# A minibinder for a Rotaria PDZ domain, mutation by mutation

The starting design was a 65-residue minibinder, three helices and a tail, set against a PDZ domain-containing protein from Rotaria. All structures and changes in binding described here were computed, not measured in the lab.

Target sequence: MCQELPTFDYKDHWQEEEIVLERSSNDNDTSLGFRIAGGNDQPFVENFTSIIVIHITENGLVDRDGRLKLYDIILRVNGVDYSNIKHQTAVRILKMSRNIVQLLIRRLVPQLIEVIELKYSNGN

Starting binder: SEEEENLREEREWKKDPEIFSKLVKLAMIIAIVLRGDRGNVSEEELEEMRRRIVARNRRIRSTQV

The predicted pose of the binder on its target:
């Protein structure tokens, strides 16, 4: 028995958050603890060139901080625009960061992700 | 080297069918959101999206930071 799901408008379902991570001098040789994909030279999805978080390492710096989430789109790192950047340039900037890493991220609201999963993953 | 370590980690990461499936699911969600339509996505459109995403995800790189 299928129940019709409501139609919704995706364009108004983004939120932005600024996250400030601290990386001690002893942590400069340790990763931030997440994995990125994307970039204007290797889009993660056709026509989606943004840098996106696809994995967070358990008990890493980002995981212990708790604010960065899977699916987050990185818009800016320490003042550098990430919205139209090559993948390796994005990697280098994150890896070269020291002490303070200021991230501006864009995130889908959790309710939208849940609705999309219900609508399209169980439609067999 | 650091590049060699990342390639090794990525190779192990991509060989796991559960991890690959999660990446495809993530890409499907993003593709649906980017579509921006107010209507339903047909079964045919979903299957086409999936095929393109699977092909693309086998070729792209990800990097631990």
């Amino acid at each position: 028995m299928c129940q019709e799901l409501p139609t919704f408008d995706y364009k108004d379902h983004w939120q932005e958050e600024e996250i400030v991570l601290e990386r001690s001098s002893n942590d400069n040789d340790t990763s931030l603890g997440f994995r990125i994909a994307g970039g204007n030279d290797q889009p993660f999805v056709e026509n989606f060139t943004s840098i996106i978080v696809i994995h967070i390492t358990e008990n890493g710096l980002v995981d212990r901080d708790g604010r960065l989430k899977l699916y987050d789109i990185i818009l800016r790192v320490n003042g550098v625009d990430y919205s139209n950047i090559k993948h390796q340039t994005a990697v280098r900037i994150l890896k070269m960061s020291r002490n303070i890493v200021q991230l501006l991220i864009r995130r889908l609201v959790p309710q939208l992700i849940e609705v999309i999963e219900l609508k399209y993953s169980n439609g067999n | 080297s650091e590049e060699e370590e990342n390639l090794r980690e990525e190779r192990e990461w991509k060989k796991d069918p559960e991890i690959f499936s999660k990446l495809v699911k993530l890409a499907m969600i993003i593709a649906i959101v980017l579509r921006g339509d107010r209507g339903n996505v047909s079964e045919e459109e979903l299957e086409e999206m999936r095929r393109r995403i699977v092909a693309r995800n086998r070729r792209i790189r990800s990097t631990q930071v």

The binder's tail lay along a target strand, making backbone hydrogen bonds to the target's Leu32, Phe34 and Ile36 and tucking its terminal Val65 among hydrophobic side chains. Helix 2 stretched from the target's Phe44, Val45 and Phe48 loop to its Ile116 and Tyr120. Helix 3 also met that loop, while helix 1 reached the target's Arg35 and His55.

1. Ala27→Val in helix 2 and Ser62→Ala in the tail ranked about level with the start, which remained the current lead. Val27 reached the target's Val45 as well as Phe44, while Ala62 exchanged a side-chain hydrogen bond to the target's Arg35 for contact with its Ile54. Gains and losses may have cancelled.

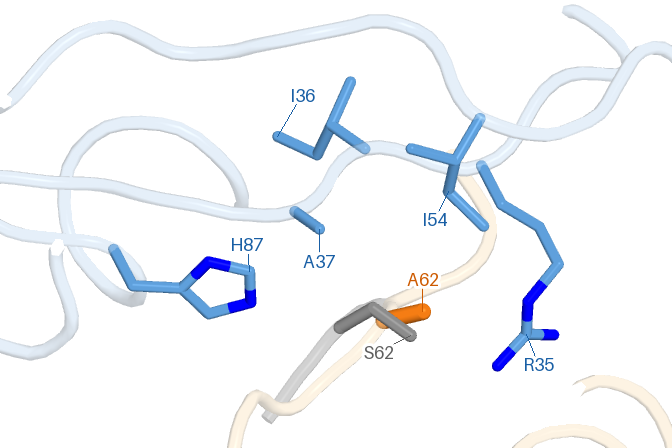
Ser62→Ala near the target's Arg35 and Ile54, with the old side chain gray, the new one orange and target residues blue. Here and below, any dashes link polar atoms that lie close in one sampled model; only those that persist from model to model count as bonds in the text.

2. Ala31→Ser and Val33→Leu, both in helix 2, left predicted binding about the same and were not kept. Position 31 still only grazed the target's Val45. Leu33 stayed against the target's Trp14 and shifted from its Leu108 to Leu112, trading one hydrophobic neighbor for another.

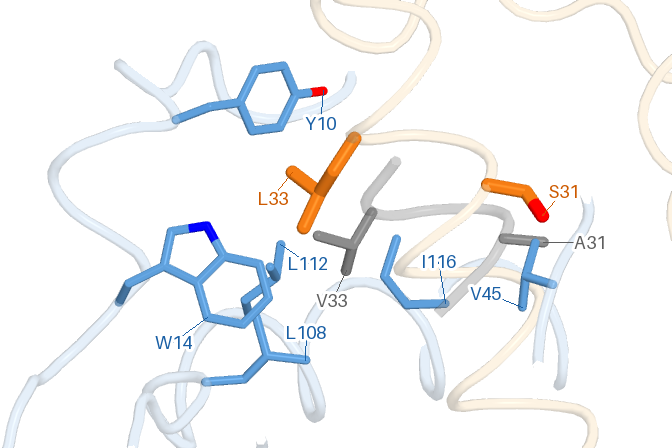
Val33→Leu and Ala31→Ser with the target's Trp14, Val45, Leu108 and Leu112.

3. With Gln64→Arg in the tail, the variant was expected to be a stronger binder and became the current lead. Glutamine had hydrogen-bonded to the target's Thr57 and Phe34 backbone, whereas arginine only brushed them, so the local contacts do not explain the gain. Elsewhere, the binder's Asn6 gained a hydrogen bond to the target's Arg35, which may have helped.

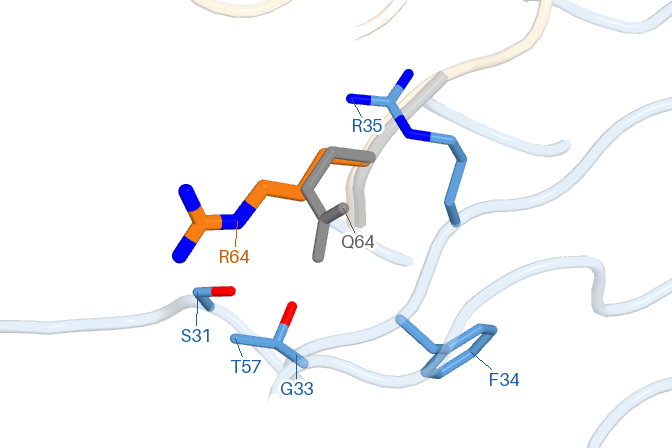
Gln64→Arg beside the target's Phe34, Arg35 and Thr57.

4. Ile60→Leu, near the start of the tail, made little difference to the ranking and was set aside. Leucine kept the contact with the target's Phe44 and added its Ala37, suggesting that either hydrophobic shape could fit.

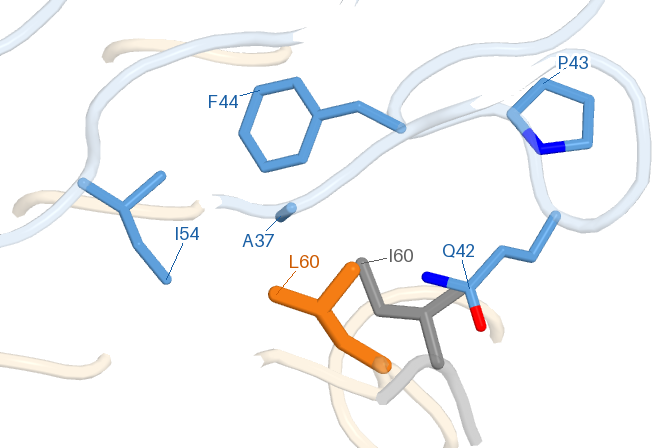
Ile60→Leu with the target's Ala37 and Phe44.

5. Asn40→Asp, in the loop after helix 2, and Val65→Trp at the tail's tip gave a variant about as likely to bind, by the model, so the current lead stayed. Asp40 formed a salt bridge with the target's Lys119 in place of a hydrogen bond to its Gln3. Trp65 added hydrogen bonds but lost valine's side-chain contacts with the target's Phe34 and Val91, perhaps an even exchange.

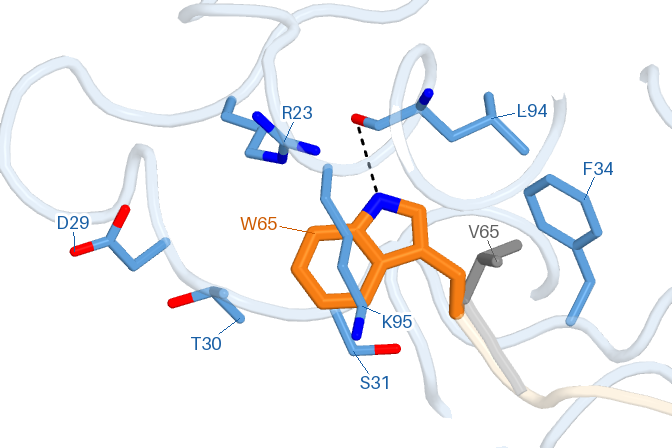
Val65→Trp among the target's Ser31, Phe34, Leu94 and Lys95.

6. Arg56→Tyr in helix 3 ranked lower and was dropped. Both residues hydrogen-bonded to the backbone of the target's Pro43, but tyrosine leaned on that proline and gave up the target's Val45 and Glu46. A long, positive side chain probably suited the neighborhood of that glutamate better.

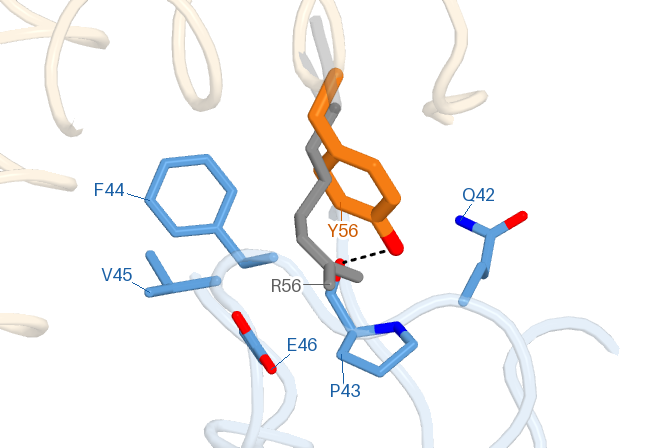
Arg56→Tyr beside the target's Pro43, Val45 and Glu46.

7. Ala27→Val, this time alone, was expected to make a weaker binder, and alanine stayed. Valine again added contact with the target's Val45, but the binder's Trp13 came away from the target's Arg35 and His55, and the binder's Leu23 from the target's Ile54. Extra bulk may have nudged the helices out of position, although the mutation had been tolerated alongside Ser62→Ala in the starting design.

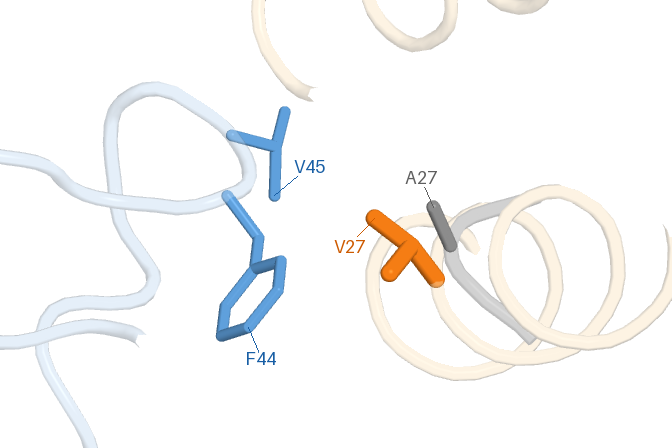
Ala27→Val against the target's Phe44 and Val45.

8. Leu26→Arg in helix 2 ranked higher and joined Arg64 in the current lead. Leucine had touched the target's Phe44, Ile52 and Tyr71, and arginine kept only Tyr71, while the binder's Ser62 gained contact with the target's Ile54. Arginine can lie against an aromatic ring with its charge exposed to water, but the contacts give no clear reason for the gain.

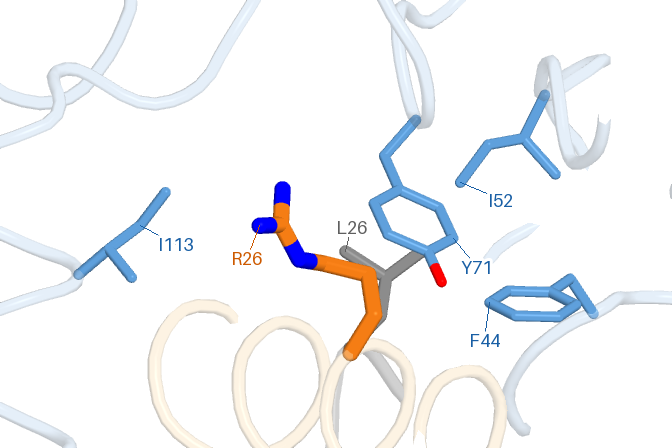
Leu26→Arg with the target's Phe44, Ile52 and Tyr71.

9. Arg52→Lys in helix 3 and Thr63→Lys in the tail left the ranking essentially unchanged, and neither was kept. Position 52 lost its salt bridge to the target's Glu46. Lys63 swapped a hydrogen bond to the target's His87 for contact with its Lys95, but preserved the backbone pairing with its Ile36, which may have mattered more.

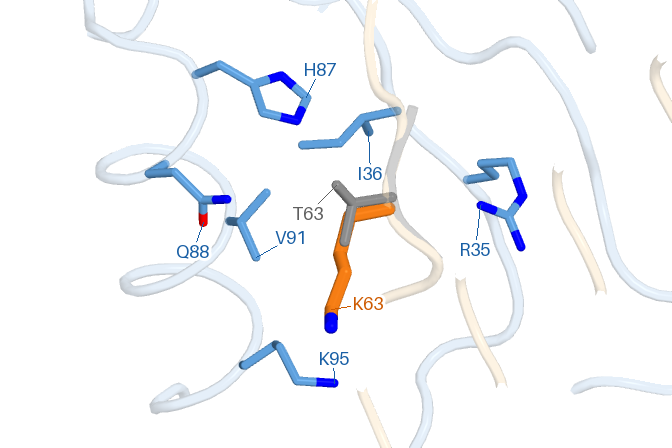
Thr63→Lys near the target's Ile36, His87, Val91 and Lys95.

10. Ala31→Met and Val33→Ser in helix 2 made the design less likely to bind, by the model, and were discarded. Met31 settled against the target's Val45, while the binder's Ile30 lost that contact. Small, polar Ser33 scarcely reached the target's Leu108 and Leu112, where valine had rested. Losing that hydrophobic fit is a plausible cause, though neither mutation was tested alone.

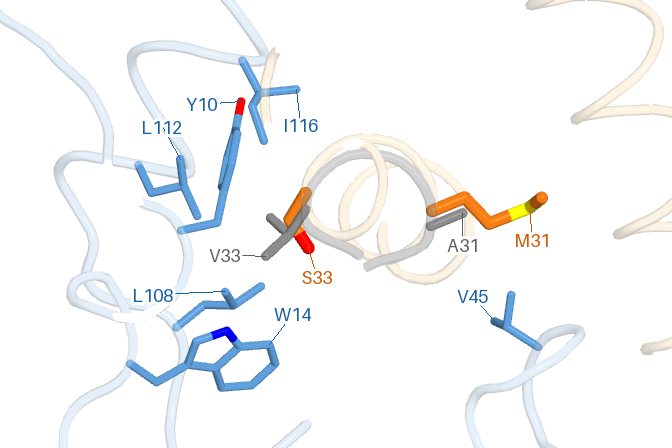
Val33→Ser and Ala31→Met with the target's Val45, Leu108 and Leu112.

11. Asn6→Ser in helix 1 and Asn57→Leu in helix 3 ranked on a par with the current lead and did not replace it. Ser6 lost the hydrogen bond to the target's Arg35, and Leu57 replaced one to the target's Phe44 backbone with nonpolar contact. Neither bond appeared essential.

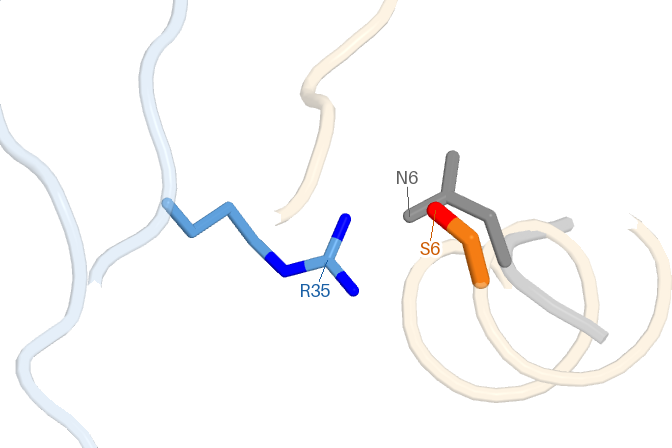
Asn6→Ser beside the target's Arg35.

12. Arg52→Leu in helix 3, paired with Ile60→Leu, produced no clear change in predicted binding, and both were left behind. Leu60 again reached the target's Ala37, while Leu52 had no stable partner. As in variant 9, the salt bridge to the target's Glu46 seemed dispensable.

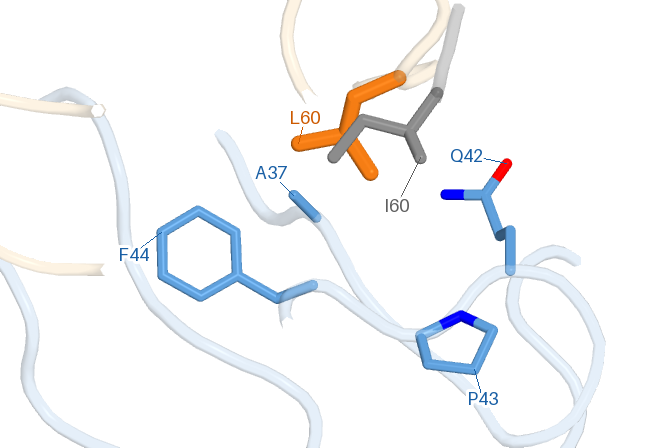
Ile60→Leu near the target's Ala37, Gln42 and Phe44.

13. Lys25→Asn in helix 2 ranked about the same and was not adopted. Lysine had formed a salt bridge with the target's Glu117, and the shorter, neutral asparagine made no lasting contact. That charge pair probably contributed little, as is common where water competes for both partners.

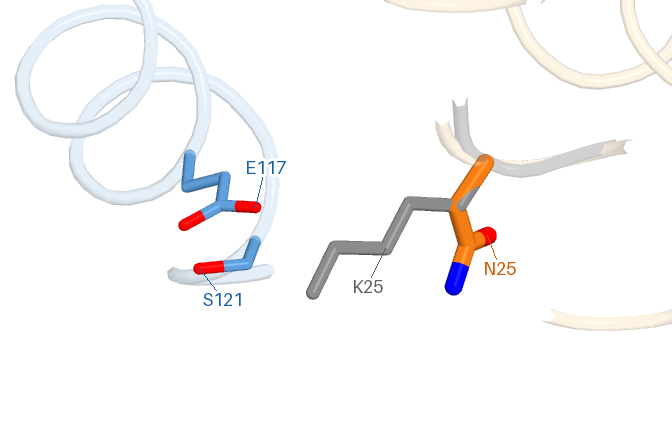
Lys25→Asn with the target's Glu117 and Ser121.

14. Asp37→Thr, in the loop after helix 2, and Val65→Phe were together expected to bind about as well as the current lead, which stayed. Position 37 lost a faint contact with the target's Tyr10. Phe65 retained valine's partners and backbone pairing and also reached the target's Ile36. The pocket seemed to accept a ring without rewarding it.

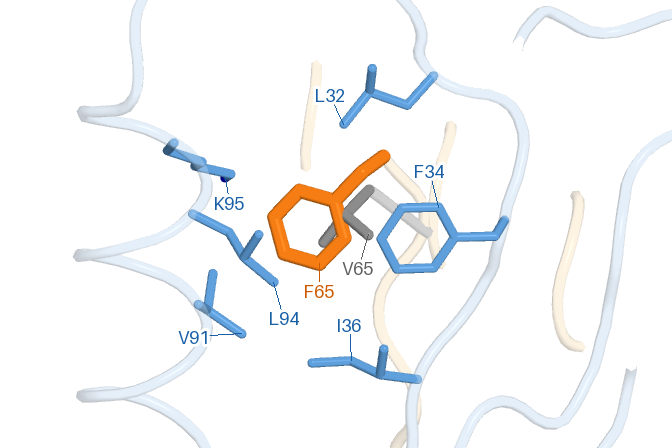
Val65→Phe among the target's Phe34, Ile36, Val91 and Leu94.

15. Trp13→Leu in helix 1 and Ser62→Phe in the tail made the design more likely to bind, by the model, and both entered the current lead. Leu13 kept the target's His55 and moved from its Ile54 to Arg35. Phe62 gave up serine's side-chain hydrogen bond to the target's Arg35, kept the backbone one, and covered the target's Ala37 and Ile54. The ring may have filled hydrophobic space vacated by tryptophan, but the credit cannot be divided between the mutations.

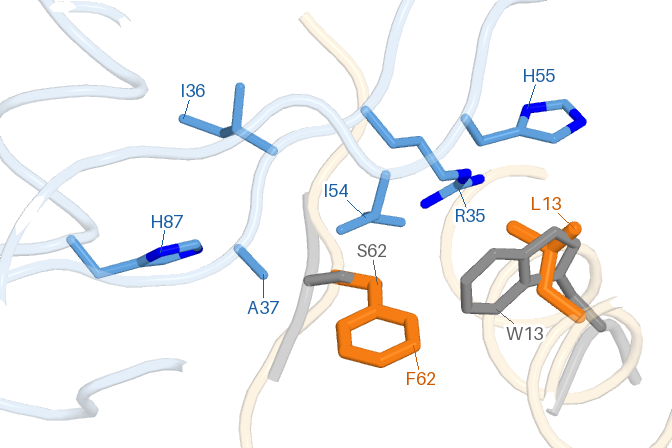
Ser62→Phe and Trp13→Leu with the target's Arg35, Ala37, Ile54 and His55.

16. With Ile30→Ala in helix 2, the variant was expected to be a far weaker binder and was dropped. Isoleucine had nestled against the target's Phe44, Val45 and Phe48, while alanine reached only Phe48. Shortening the side chain probably left a hollow in a central hydrophobic patch.

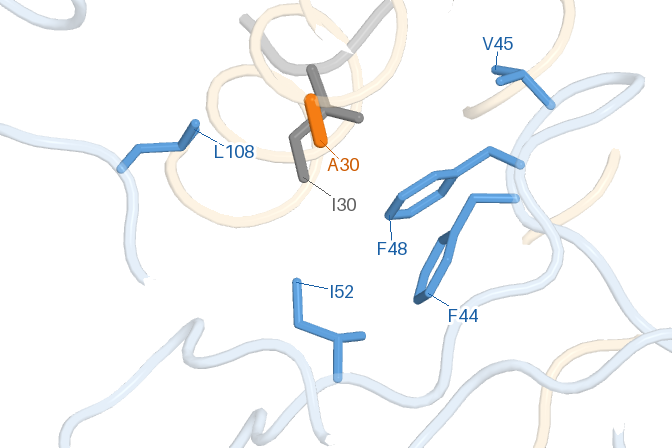
Ile30→Ala facing the target's Phe44, Val45 and Phe48.

17. Ala31→Glu in helix 2 hardly moved the ranking and was not carried forward. Alanine had only skimmed the target's Val45. Glutamate brought a like charge near the target's Glu46, and the binder's Ile30 lost contact with the target's Phe44 and Val45. The contacts do not explain why this was tolerated.

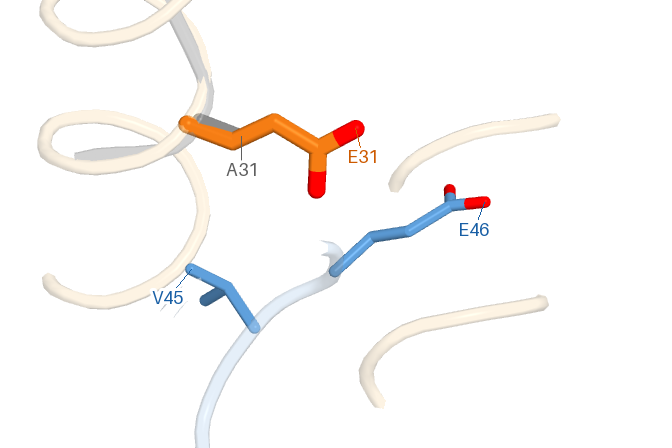
Ala31→Glu beside the target's Val45 and Glu46.

18. Lys22→Glu in helix 2 and Arg61→Ala in the tail ranked roughly even with the current lead, which was retained. Position 22 remained on the fringe of the target's Tyr71. Ala61 preserved both the backbone hydrogen bond to the target's Gln42 and the contact with its His87, suggesting that neither needed a long side chain.

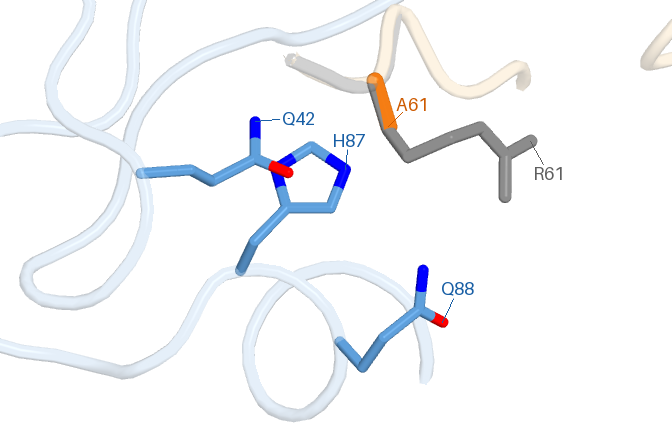
Arg61→Ala near the target's Gln42, His87 and Gln88.

The best design overall was variant 15, which carried Trp13→Leu, Leu26→Arg, Ser62→Phe and Gln64→Arg. It ranked far higher than the start, and its interface was predicted with confidence.

Final binder: SEEEENLREERELKKDPEIFSKLVKRAMIIAIVLRGDRGNVSEEELEEMRRRIVARNRRIRFTRV

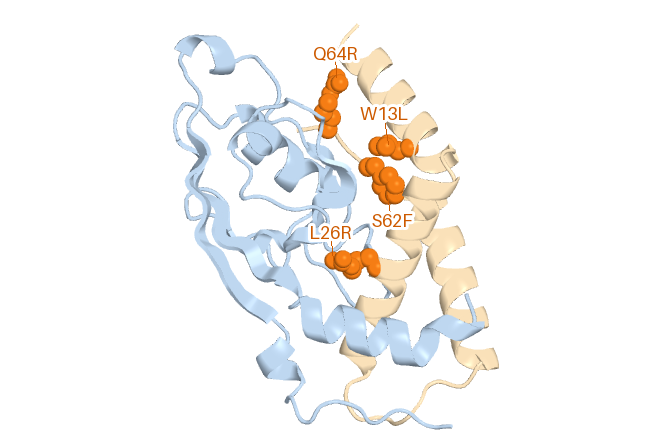
The whole final complex, with the target pale blue, the binder pale orange and side chains that differ from the start as orange spheres.

## What this target wants from a binder

The predictions favored a tail whose backbone paired with the target's Leu32, Phe34 and Ile36 and which ended in a hydrophobic residue. Valine sufficed at binder position 65, where variants with larger rings showed no advantage. Arginine was preferred at binder positions 26 and 64, for unclear reasons, and Leu13 with Phe62 was favored as a pair over the surface around the target's Ala37, Ile54 and His55.

Along the binder's helices, the predictions favored a substantial hydrophobic side chain at position 30, a small one at 27, probably a nonpolar one at 33, and arginine at 56. The salt bridges from binder positions 25 and 52 appeared optional. The changes to avoid were tyrosine at 56, valine alone at 27, methionine at 31 combined with serine at 33, and above all trimming Ile30 away from the target's Phe44, Val45 and Phe48 loop.